Side-chain swaps in a minibinder against a bacterial ASCH domain-containing protein

The target was a bacterial ASCH domain-containing protein: MKLPKLVKDFWEKFCLANPEVKKDEDYQVWNFGDSHKLADELYKLVLEGKKTATASLVWENEDDPTNAPILNGYSIVTDFDGNPKCVIKTTEIKIKPFNEVDELFAAKEGEGDLSLRYWKEAHLKYFTRKCQELGKQPSEMMLVVCEEFKLLYPKPK

The starting binder was: MSLAERATAVARAFLAERGYPSSRHPVAVLEKERQGGRPQFPILYDPDLLEPELREALERHVRAFIEAALAQ

Backbone model:
Amino acid sequence: MKLPKLVKDFWEKFCLANPEVKKDEDYQVWNFGDSHKLADELYKLVLEGKKTATASLVWENEDDPTNAPILNGYSIVTDFDGNPKCVIKTTEIKIKPFNEVDELFAAKEGEGDLSLRYWKEAHLKYFTRKCQELGKQPSEMMLVVCEEFKLLYPKPK
Amino acid sequence: MSLAERATAVARAFLAERGYPSSRHPVAVLEKERQGGRPQFPILYDPDLLEPELREALERHVRAFIEAALAQ
């Protein structure tokens, strides 16, 4: 069966468990990261309740706004192969220069030791790859979309 | 310039005229296609840096610009 049917079936299961959500409500479909390993690590942190935030570059959202975050919007997060894993709802969106991302946001990303130092090291590597793909030069002032969200499905423990 | 780029310039000018230059108050307007073909224009900024009344005014101003542009 094709991935669009798997995603649609997953959305329908979510709506059955959450009848307050309209069946024809709009949603996005995307994966974390840029590899099988990273995508798997990050959605599992969401399922574990450790990750409630994610970051992207304004530049990458300008280049492809298909999955740009929408406040109160729903997303089906998939693994790297497109298999649906969870539904989240965006609760907060800010943009900040990279050098102004703070400890509270870094902790909500749920990675490593939850420190800002770990977050900056990991994200500088990740955003450098994105900048190369986009023909941009990384800098401490590059604008980061700081998105916070809550896990809706499967229901958090 | 795309509509999103024009709207971004409008948002930046709106804030700058009120003492909030884009160097300290970054804002971007994107154009996102929805299923069914009607575009959305999310406005990205840091709401913690703006008073609630200014946030509302910014969003109203940008939305009005976009609606007028789409009506043409």
């Amino acid at each position: 069966m094709k991935l669009p049917k798997l995603v649609k079936d997953f959305w329908e299961k979510f709506c059955l468990a959450n009848p307050e959500v309209k069946k024809d409500e709009d949603y996005q479909v995307w994966n974390f990261g840029d590899s099988h390993k990273l995508a798997d690590e990050l959605y599992k942190l969401v399922l574990e309740g450790k990750k409630t935030a994610t970051a992207s570059l304004v530049w990458e959202n300008e280049d492809d706004p298909t999955n740009a975050p929408i406040l109160n919007g729903y997303s089906i997060v998939t693994d790297f192969d497109g298999n649906p894993k969870c539904v989240i709802k965006t609760t907060e969106i800010k943009i900040k220069p990279f050098n102004e991302v703070d400890e509270l946001f870094a902790a909500k990303e749920g990675e490593g030791d939850l420190s800002l130092r770990y977050w900056k090291e990991a994200h500088l590597k990740y955003f450098t790859r994105k900048c190369q793909e986009l023909g941009k030069q990384p800098s401490e002032m590059m604008l980061v979309v700081c998105e916070e969200f809550k896990l809706l499905y499967p229901k958090p423990k | 310039m795309s509509l999103a780029e024009r709207a971004t310039a409008v948002a930046r000018a709106f804030l700058a005229e009120r003492g909030y230059p884009s160097s300290r108050h970054p804002v971007a307007v994107l154009e996102k296609e929805r299923q069914g073909g009607r575009p959305q224009f999310p406005i990205l900024y840091d709401p913690d840096l703006l008073e609630p009344e200014l946030r509302e005014a910014l969003e109203r101003h940008v939305r009005a610009f976009i609606e007028a542009a789409l009506a043409q």

All structures and binding effects described here were predicted by computation, and none was measured in an experiment.

The first design combined P26V, Y45N and P47A, all at binder loop positions. P26 had rested against target I95 and L143, Y45 had shared a backbone hydrogen bond with target I95, and P47 had touched target K94. Predicted binding was greatly reduced, so the starting sequence remained the baseline. The variant could not be placed reliably on the target. Removing two rigid prolines may have loosened the loop, though no single swap could be blamed.

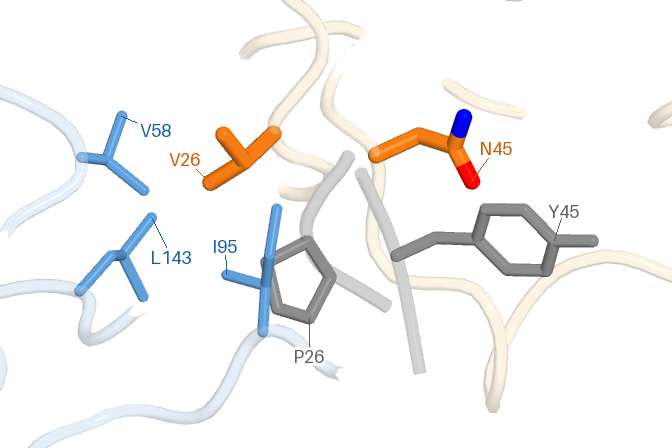
Y45N and P26V are shown near target V58, I95 and L143, with old side chains in gray, new ones in orange and target residues in blue. The close-ups each come from a single predicted structure, whose polar contacts are dashed; the description keeps to bonds found in a majority of the models.

The second design carried R34Y, Q40T and Y45F. Binder R34 had formed a salt bridge with target D26, Q40 had grazed target I70, and Y45 had bonded to the target's backbone. It came out far behind in the prediction, with no dependable binding arrangement. Tyrosine cannot replace arginine's positive charge, which offered one possible explanation among the three changes.

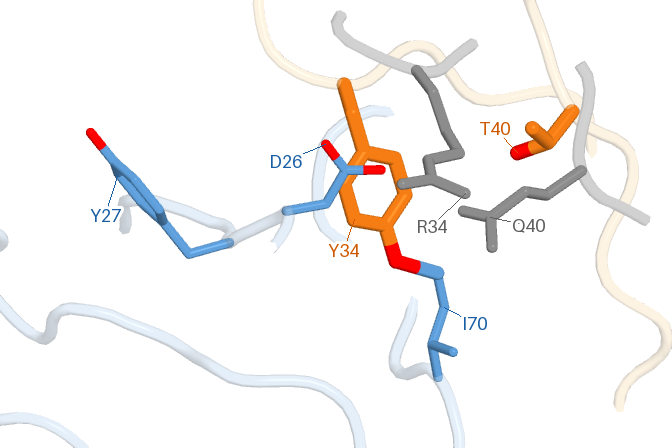
R34Y and Q40T are shown with target D26, Y27 and I70.

Next came K32L, P47R and D48M. Binder K32 had touched target P65 and I70 and hydrogen-bonded to the backbone of target T66, while P47 and D48 had met target K94, the latter through a salt bridge. The swaps were expected to hurt, and the new contacts were uncertain. Leucine and methionine could not supply the old polar interactions, and arginine may have been repelled by the target lysine.

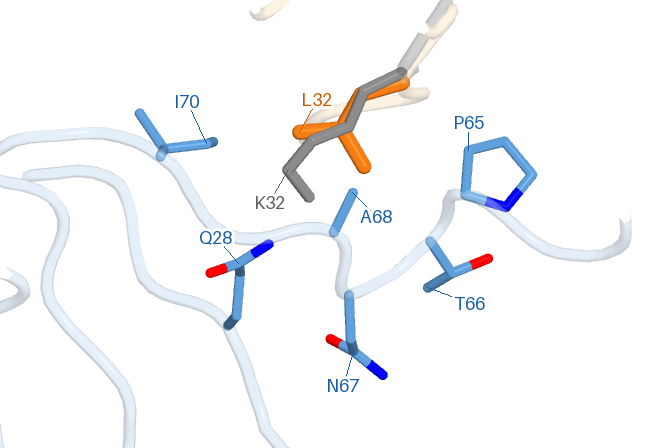
K32L is shown with target Q28, P65, T66 and I70.

L44V alone shortened a binder loop residue that had lain against I95 in a target strand. This design fell far behind in the prediction, and no convincing complex emerged. Valine is also hydrophobic, but it is shorter and branches closer to the backbone, so reach and shape probably mattered here.

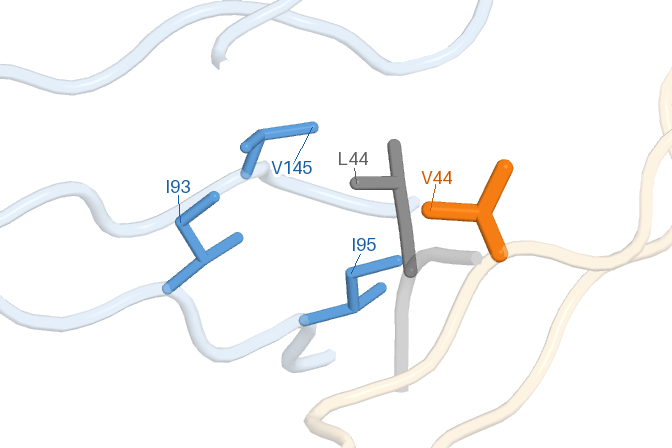
L44V is shown with target I93, I95 and V145.

The fifth design changed three neighbors with Y45F, D46R and P47V. Beside the backbone bond from binder Y45, both D46 and P47 had touched target K94, and D46 had paired with target K96. Predicted binding was sharply reduced, leaving the binder's placement unresolved. Putting a positive charge beside two target lysines was a plausible cause, although D46R was not tested alone.

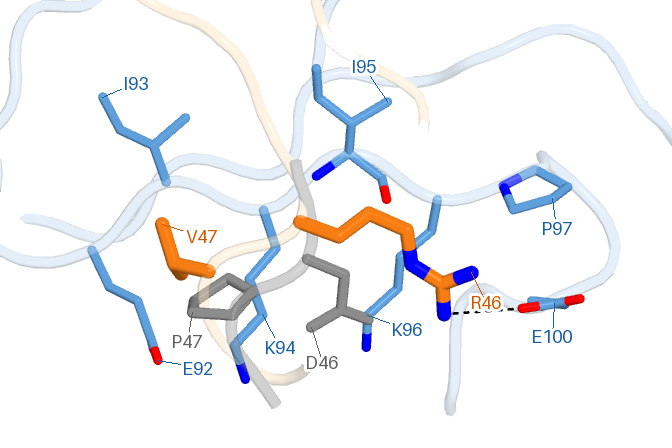
D46R and P47V are shown with target K94, I95 and K96.

Q40L replaced a binder loop glutamine that had only brushed target I70. Predicted binding was greatly improved, and this design became the baseline. The new leucine packed against I70, a hydrophobic residue in a target loop. A nonpolar side chain probably covered that surface better than glutamine, whose amide is costly to remove from water without a hydrogen-bonding partner.

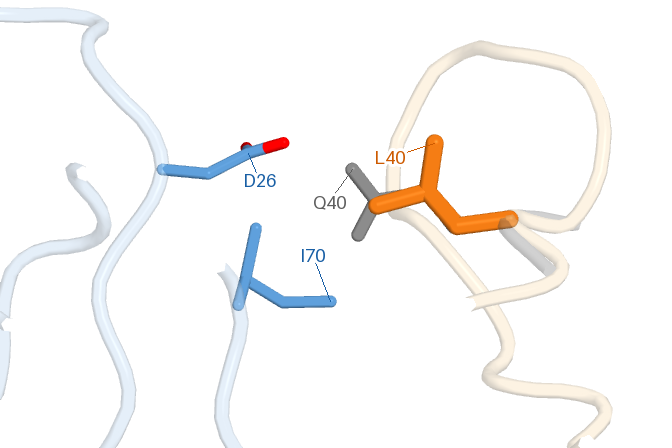
Q40L is shown with target D26 and I70.

With L40 in place, the next design added E31V, Y45K and D46E. Binder E31 had lightly touched target P65, Y45 had bonded to the backbone of target I95, and D46 had formed a salt bridge with target K96. The combination was expected to hurt badly, and it yielded no trustworthy pose. Glutamate preserved the negative charge at position 46, so its extra length or either accompanying swap may have been responsible.

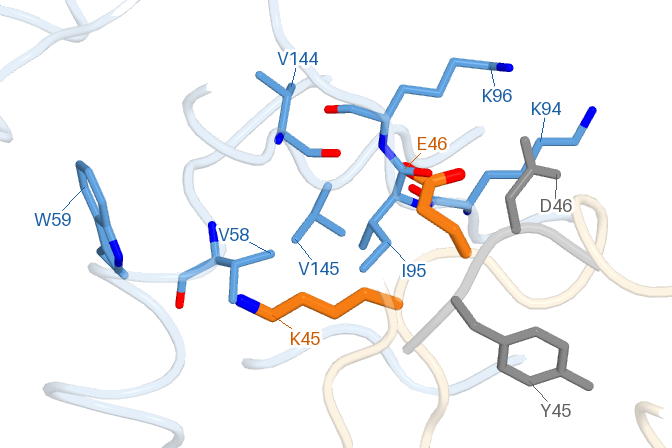
Y45K and D46E are overlaid on the baseline pose near target K94, I95 and K96.

The eighth design introduced R12K in the binder's first helix and Q35P and G36S in its loop. Neither R12 nor G36 had made lasting contact, and Q35 had skimmed target D26. It came out ahead in the prediction, and all three swaps joined Q40L in the baseline. S36 now hydrogen-bonded to target D26, while P35 remained marginal and K12 had no steady partner. Binder L30 also gained contact with target A68 and P69, and binder K32 packed against target T66. The serine hydroxyl and a proline-stiffened loop may both have helped, but their contributions could not be separated.

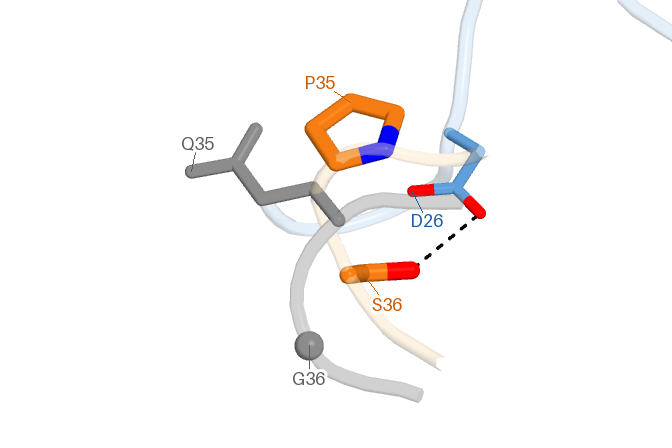
G36S and Q35P are shown with target D26.

S23F, P35D and D46W followed. Binder S23 and P35 had made glancing contact with target M141 and D26, respectively, while D46 had leaned on target K96 and paired with its charge. Predicted binding was much reduced, and no clear interface could be assigned. Losing that salt bridge and placing an acid near target D26 were both plausible costs.

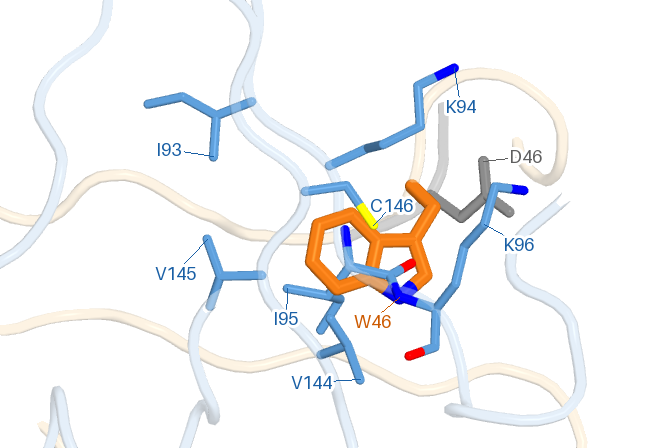
D46W is overlaid on the baseline pose near target K94, I95, K96 and V144.

Y45W enlarged the aromatic side chain of the binder residue whose backbone had bonded to target I95. The design finished far behind the baseline in the prediction. That bond survived and binder D46 gained contact with target K94, but binder D48 now sat near the like-charged target E92. Binder L30 lost target A68 and P69, and binder K32 lost its packing against target T66. The larger ring may have shifted the loop, suggesting that a side chain can matter even when its residue binds through the backbone.

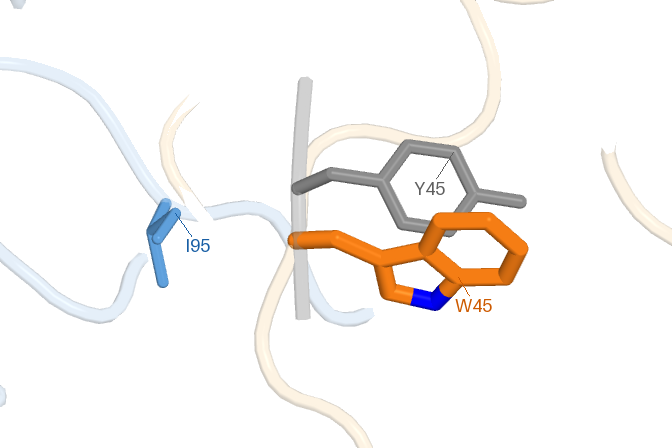
Y45W is shown with target I95.

E31S removed a charge from a binder loop residue that had lain at the fringe of target P65 and A68. Predicted binding was essentially unchanged, and the baseline kept E31. Serine made the same faint contacts, although binder D46 stopped packing against target K96. The glutamate's charge and length apparently contributed little.

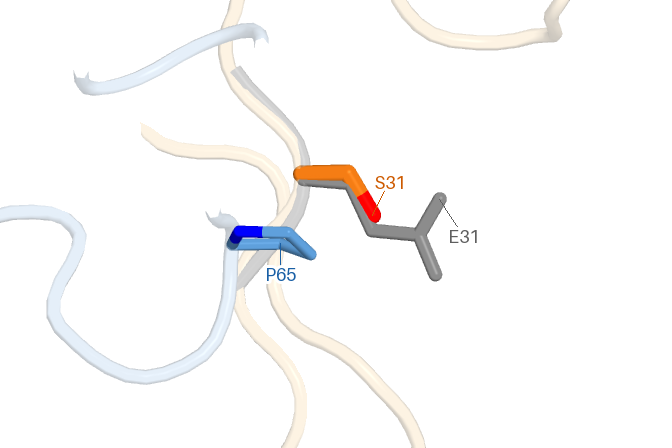
E31S is shown with target P65.

In the twelfth design, P42Y replaced a binder loop proline that had sat against target I70. The swap was expected to hurt severely, and the model found no reliable fit. Tyrosine may have been too bulky for a patch shared with binder L40, or the loop may have needed proline's restricted backbone.

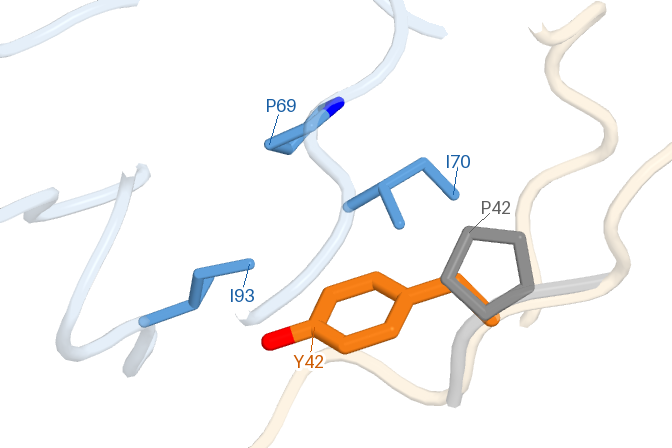
P42Y is overlaid on the baseline pose near target P69, I70 and I93.

L30W, E31D and R34L were then made together. Binder L30 had contacted target N61, E62, A68 and P69, E31 had grazed target P65 and A68, and R34 had paired with target D26. Predicted binding was strongly reduced. W30 exchanged target E62 for V145, D31 only brushed target P65, and L34 touched target D26 and I70 without a salt bridge. Elsewhere, binder K32 and S36 gained hydrogen bonds, but K32 lost packing against target Q28 and T66, and binder E33 lost its backbone bond to target P65. The new contacts apparently did not repay the lost charge pair and rearranged loop.

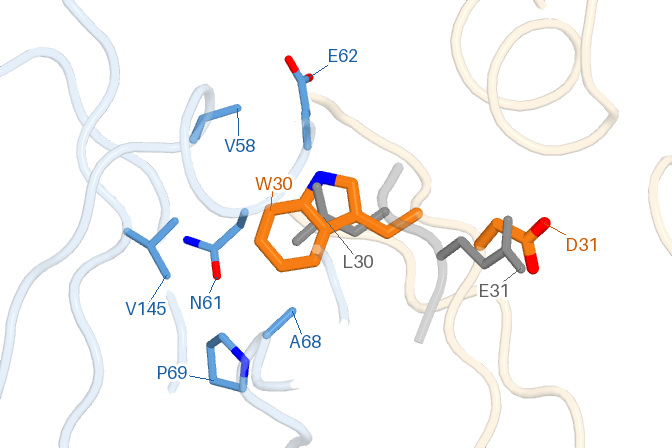
L30W and E31D are shown with target N61, E62, A68, P69 and V145.

K32G removed a binder side chain that had lain among target Q28, T66, A68 and I70, where the residue also hydrogen-bonded to the T66 backbone. The prediction put this design far behind. Glycine scarcely reached target P65. Although binder L44 gained target P69, binder L30, E33 and P42 lost packing against target A68, P65 and I70, respectively. The lysine therefore seemed to help seat the surrounding loop.

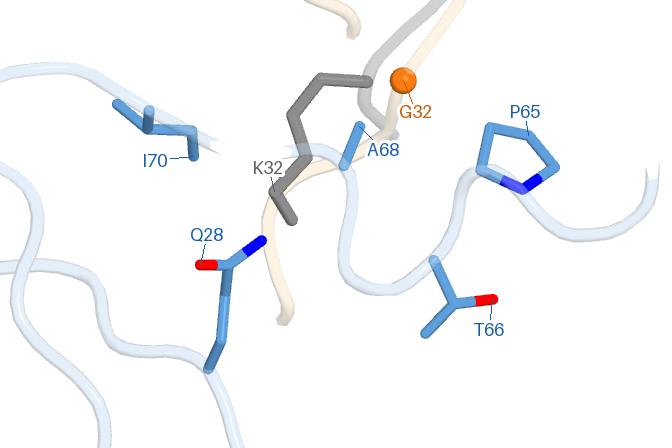
K32G is shown with target Q28, P65, T66, A68 and I70.

K32E reversed the charge of the same binder lysine, which had bonded to the backbone of target T66. Predicted binding was greatly reduced, this time without a credible pose. Glutamate is shorter and cannot donate a hydrogen bond to a backbone carbonyl. Together with the glycine and leucine variants, this suggested a need for both lysine's long chain and its amino tip.

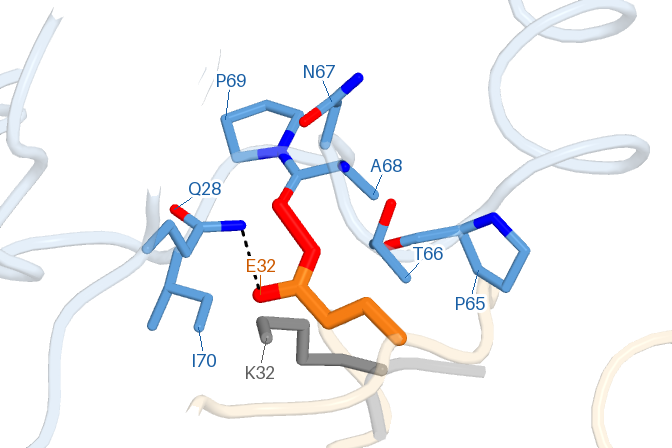
K32E is shown with target Q28, T66, A68 and I70.

Another design combined A28D, L30F and E33N. Binder A28 had lightly touched target V58 and I95, L30 had spanned target N61, E62, A68 and P69, and E33 had met target P65 through packing and a backbone bond. These swaps were expected to hurt considerably, and the bound geometry was left in doubt. A charge beside hydrophobic residues or a rigid ring at position 30 could have been to blame.

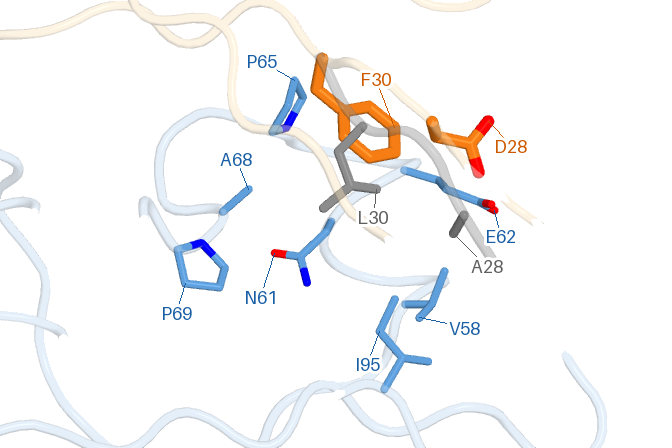
L30F and A28D are shown with target V58, N61, E62, P69 and I95.

R34N changed only the binder arginine that had formed a salt bridge with target D26. It came out far behind in the prediction, with no well-defined placement. Asparagine is short and neutral, and the earlier tyrosine and leucine were also uncharged, so a long, positive side chain was probably important here.

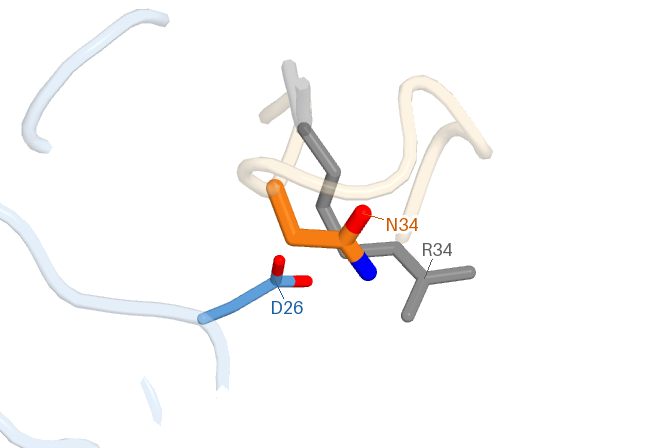
R34N is overlaid on the baseline pose near target D26.

L44E put an acid in place of the binder leucine that had nestled against target I95 and V145. Predicted binding was heavily reduced, and the new contacts could not be established. Burying a charge against these nonpolar strand residues was probably costly. Taken with L44V, the result pointed to a need for both hydrophobicity and leucine's shape.

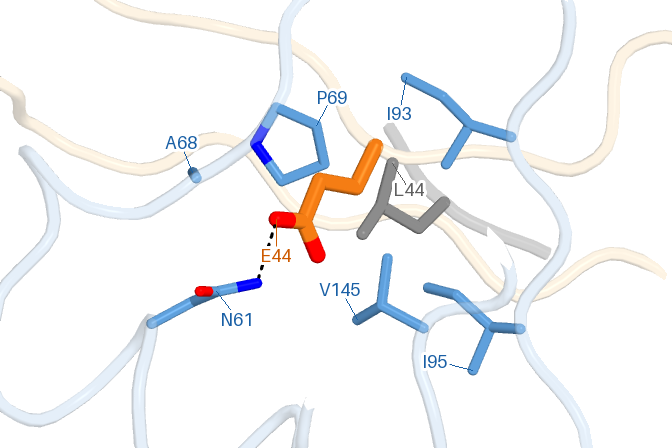
L44E is shown with target P69, I93, I95 and V145.

The best design overall was the eighth, carrying R12K, Q35P, G36S and Q40L. Its predicted binding was greatly improved over the start, and its interface was modelled with confidence.

Its sequence was: MSLAERATAVAKAFLAERGYPSSRHPVAVLEKERPSGRPLFPILYDPDLLEPELREALERHVRAFIEAALAQ

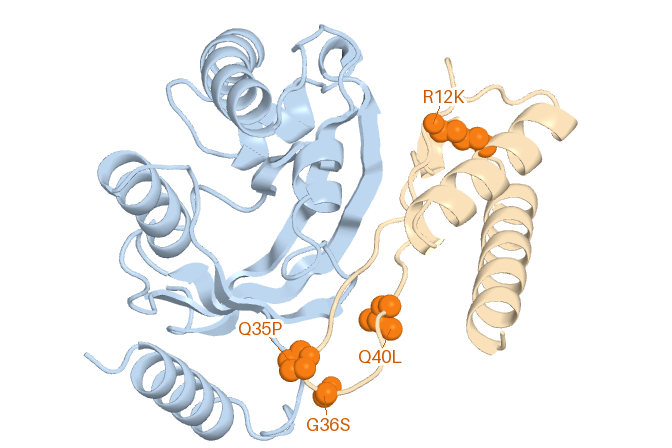
The whole final complex is shown with the target in pale blue, the binder in pale orange and the side chains changed by R12K, Q35P, G36S and Q40L as orange spheres.

The predictions favored a binder loop with closely fitted nonpolar side chains. Binder L40, the clearest single gain, joined P42 on target I70. Binder L44 covered target I95 and V145, P26 met target I95 and L143, and L30 lay across target N61, E62, A68 and P69. Around these, the favored polar contacts were binder K32 with the target T66 backbone, positive R34 and the S36 hydroxyl with target D26, and acidic D46 and D48 with target K96 and K94. Binder E33 and Y45 added backbone bonds to target P65 and I95. Support for the side chains at binder positions 26, 30, 33, 36, 46 and 48 was less direct, because they changed only in combinations.

Binder position 31 tolerated serine, but the predictions disfavored removing the positive side chains at 32 or 34, shortening or charging L44, and placing larger rings at 42 or 45. They favored keeping the loop's shape and charge pairs while turning a glancing contact with a hydrophobic target residue into a snug, nonpolar one.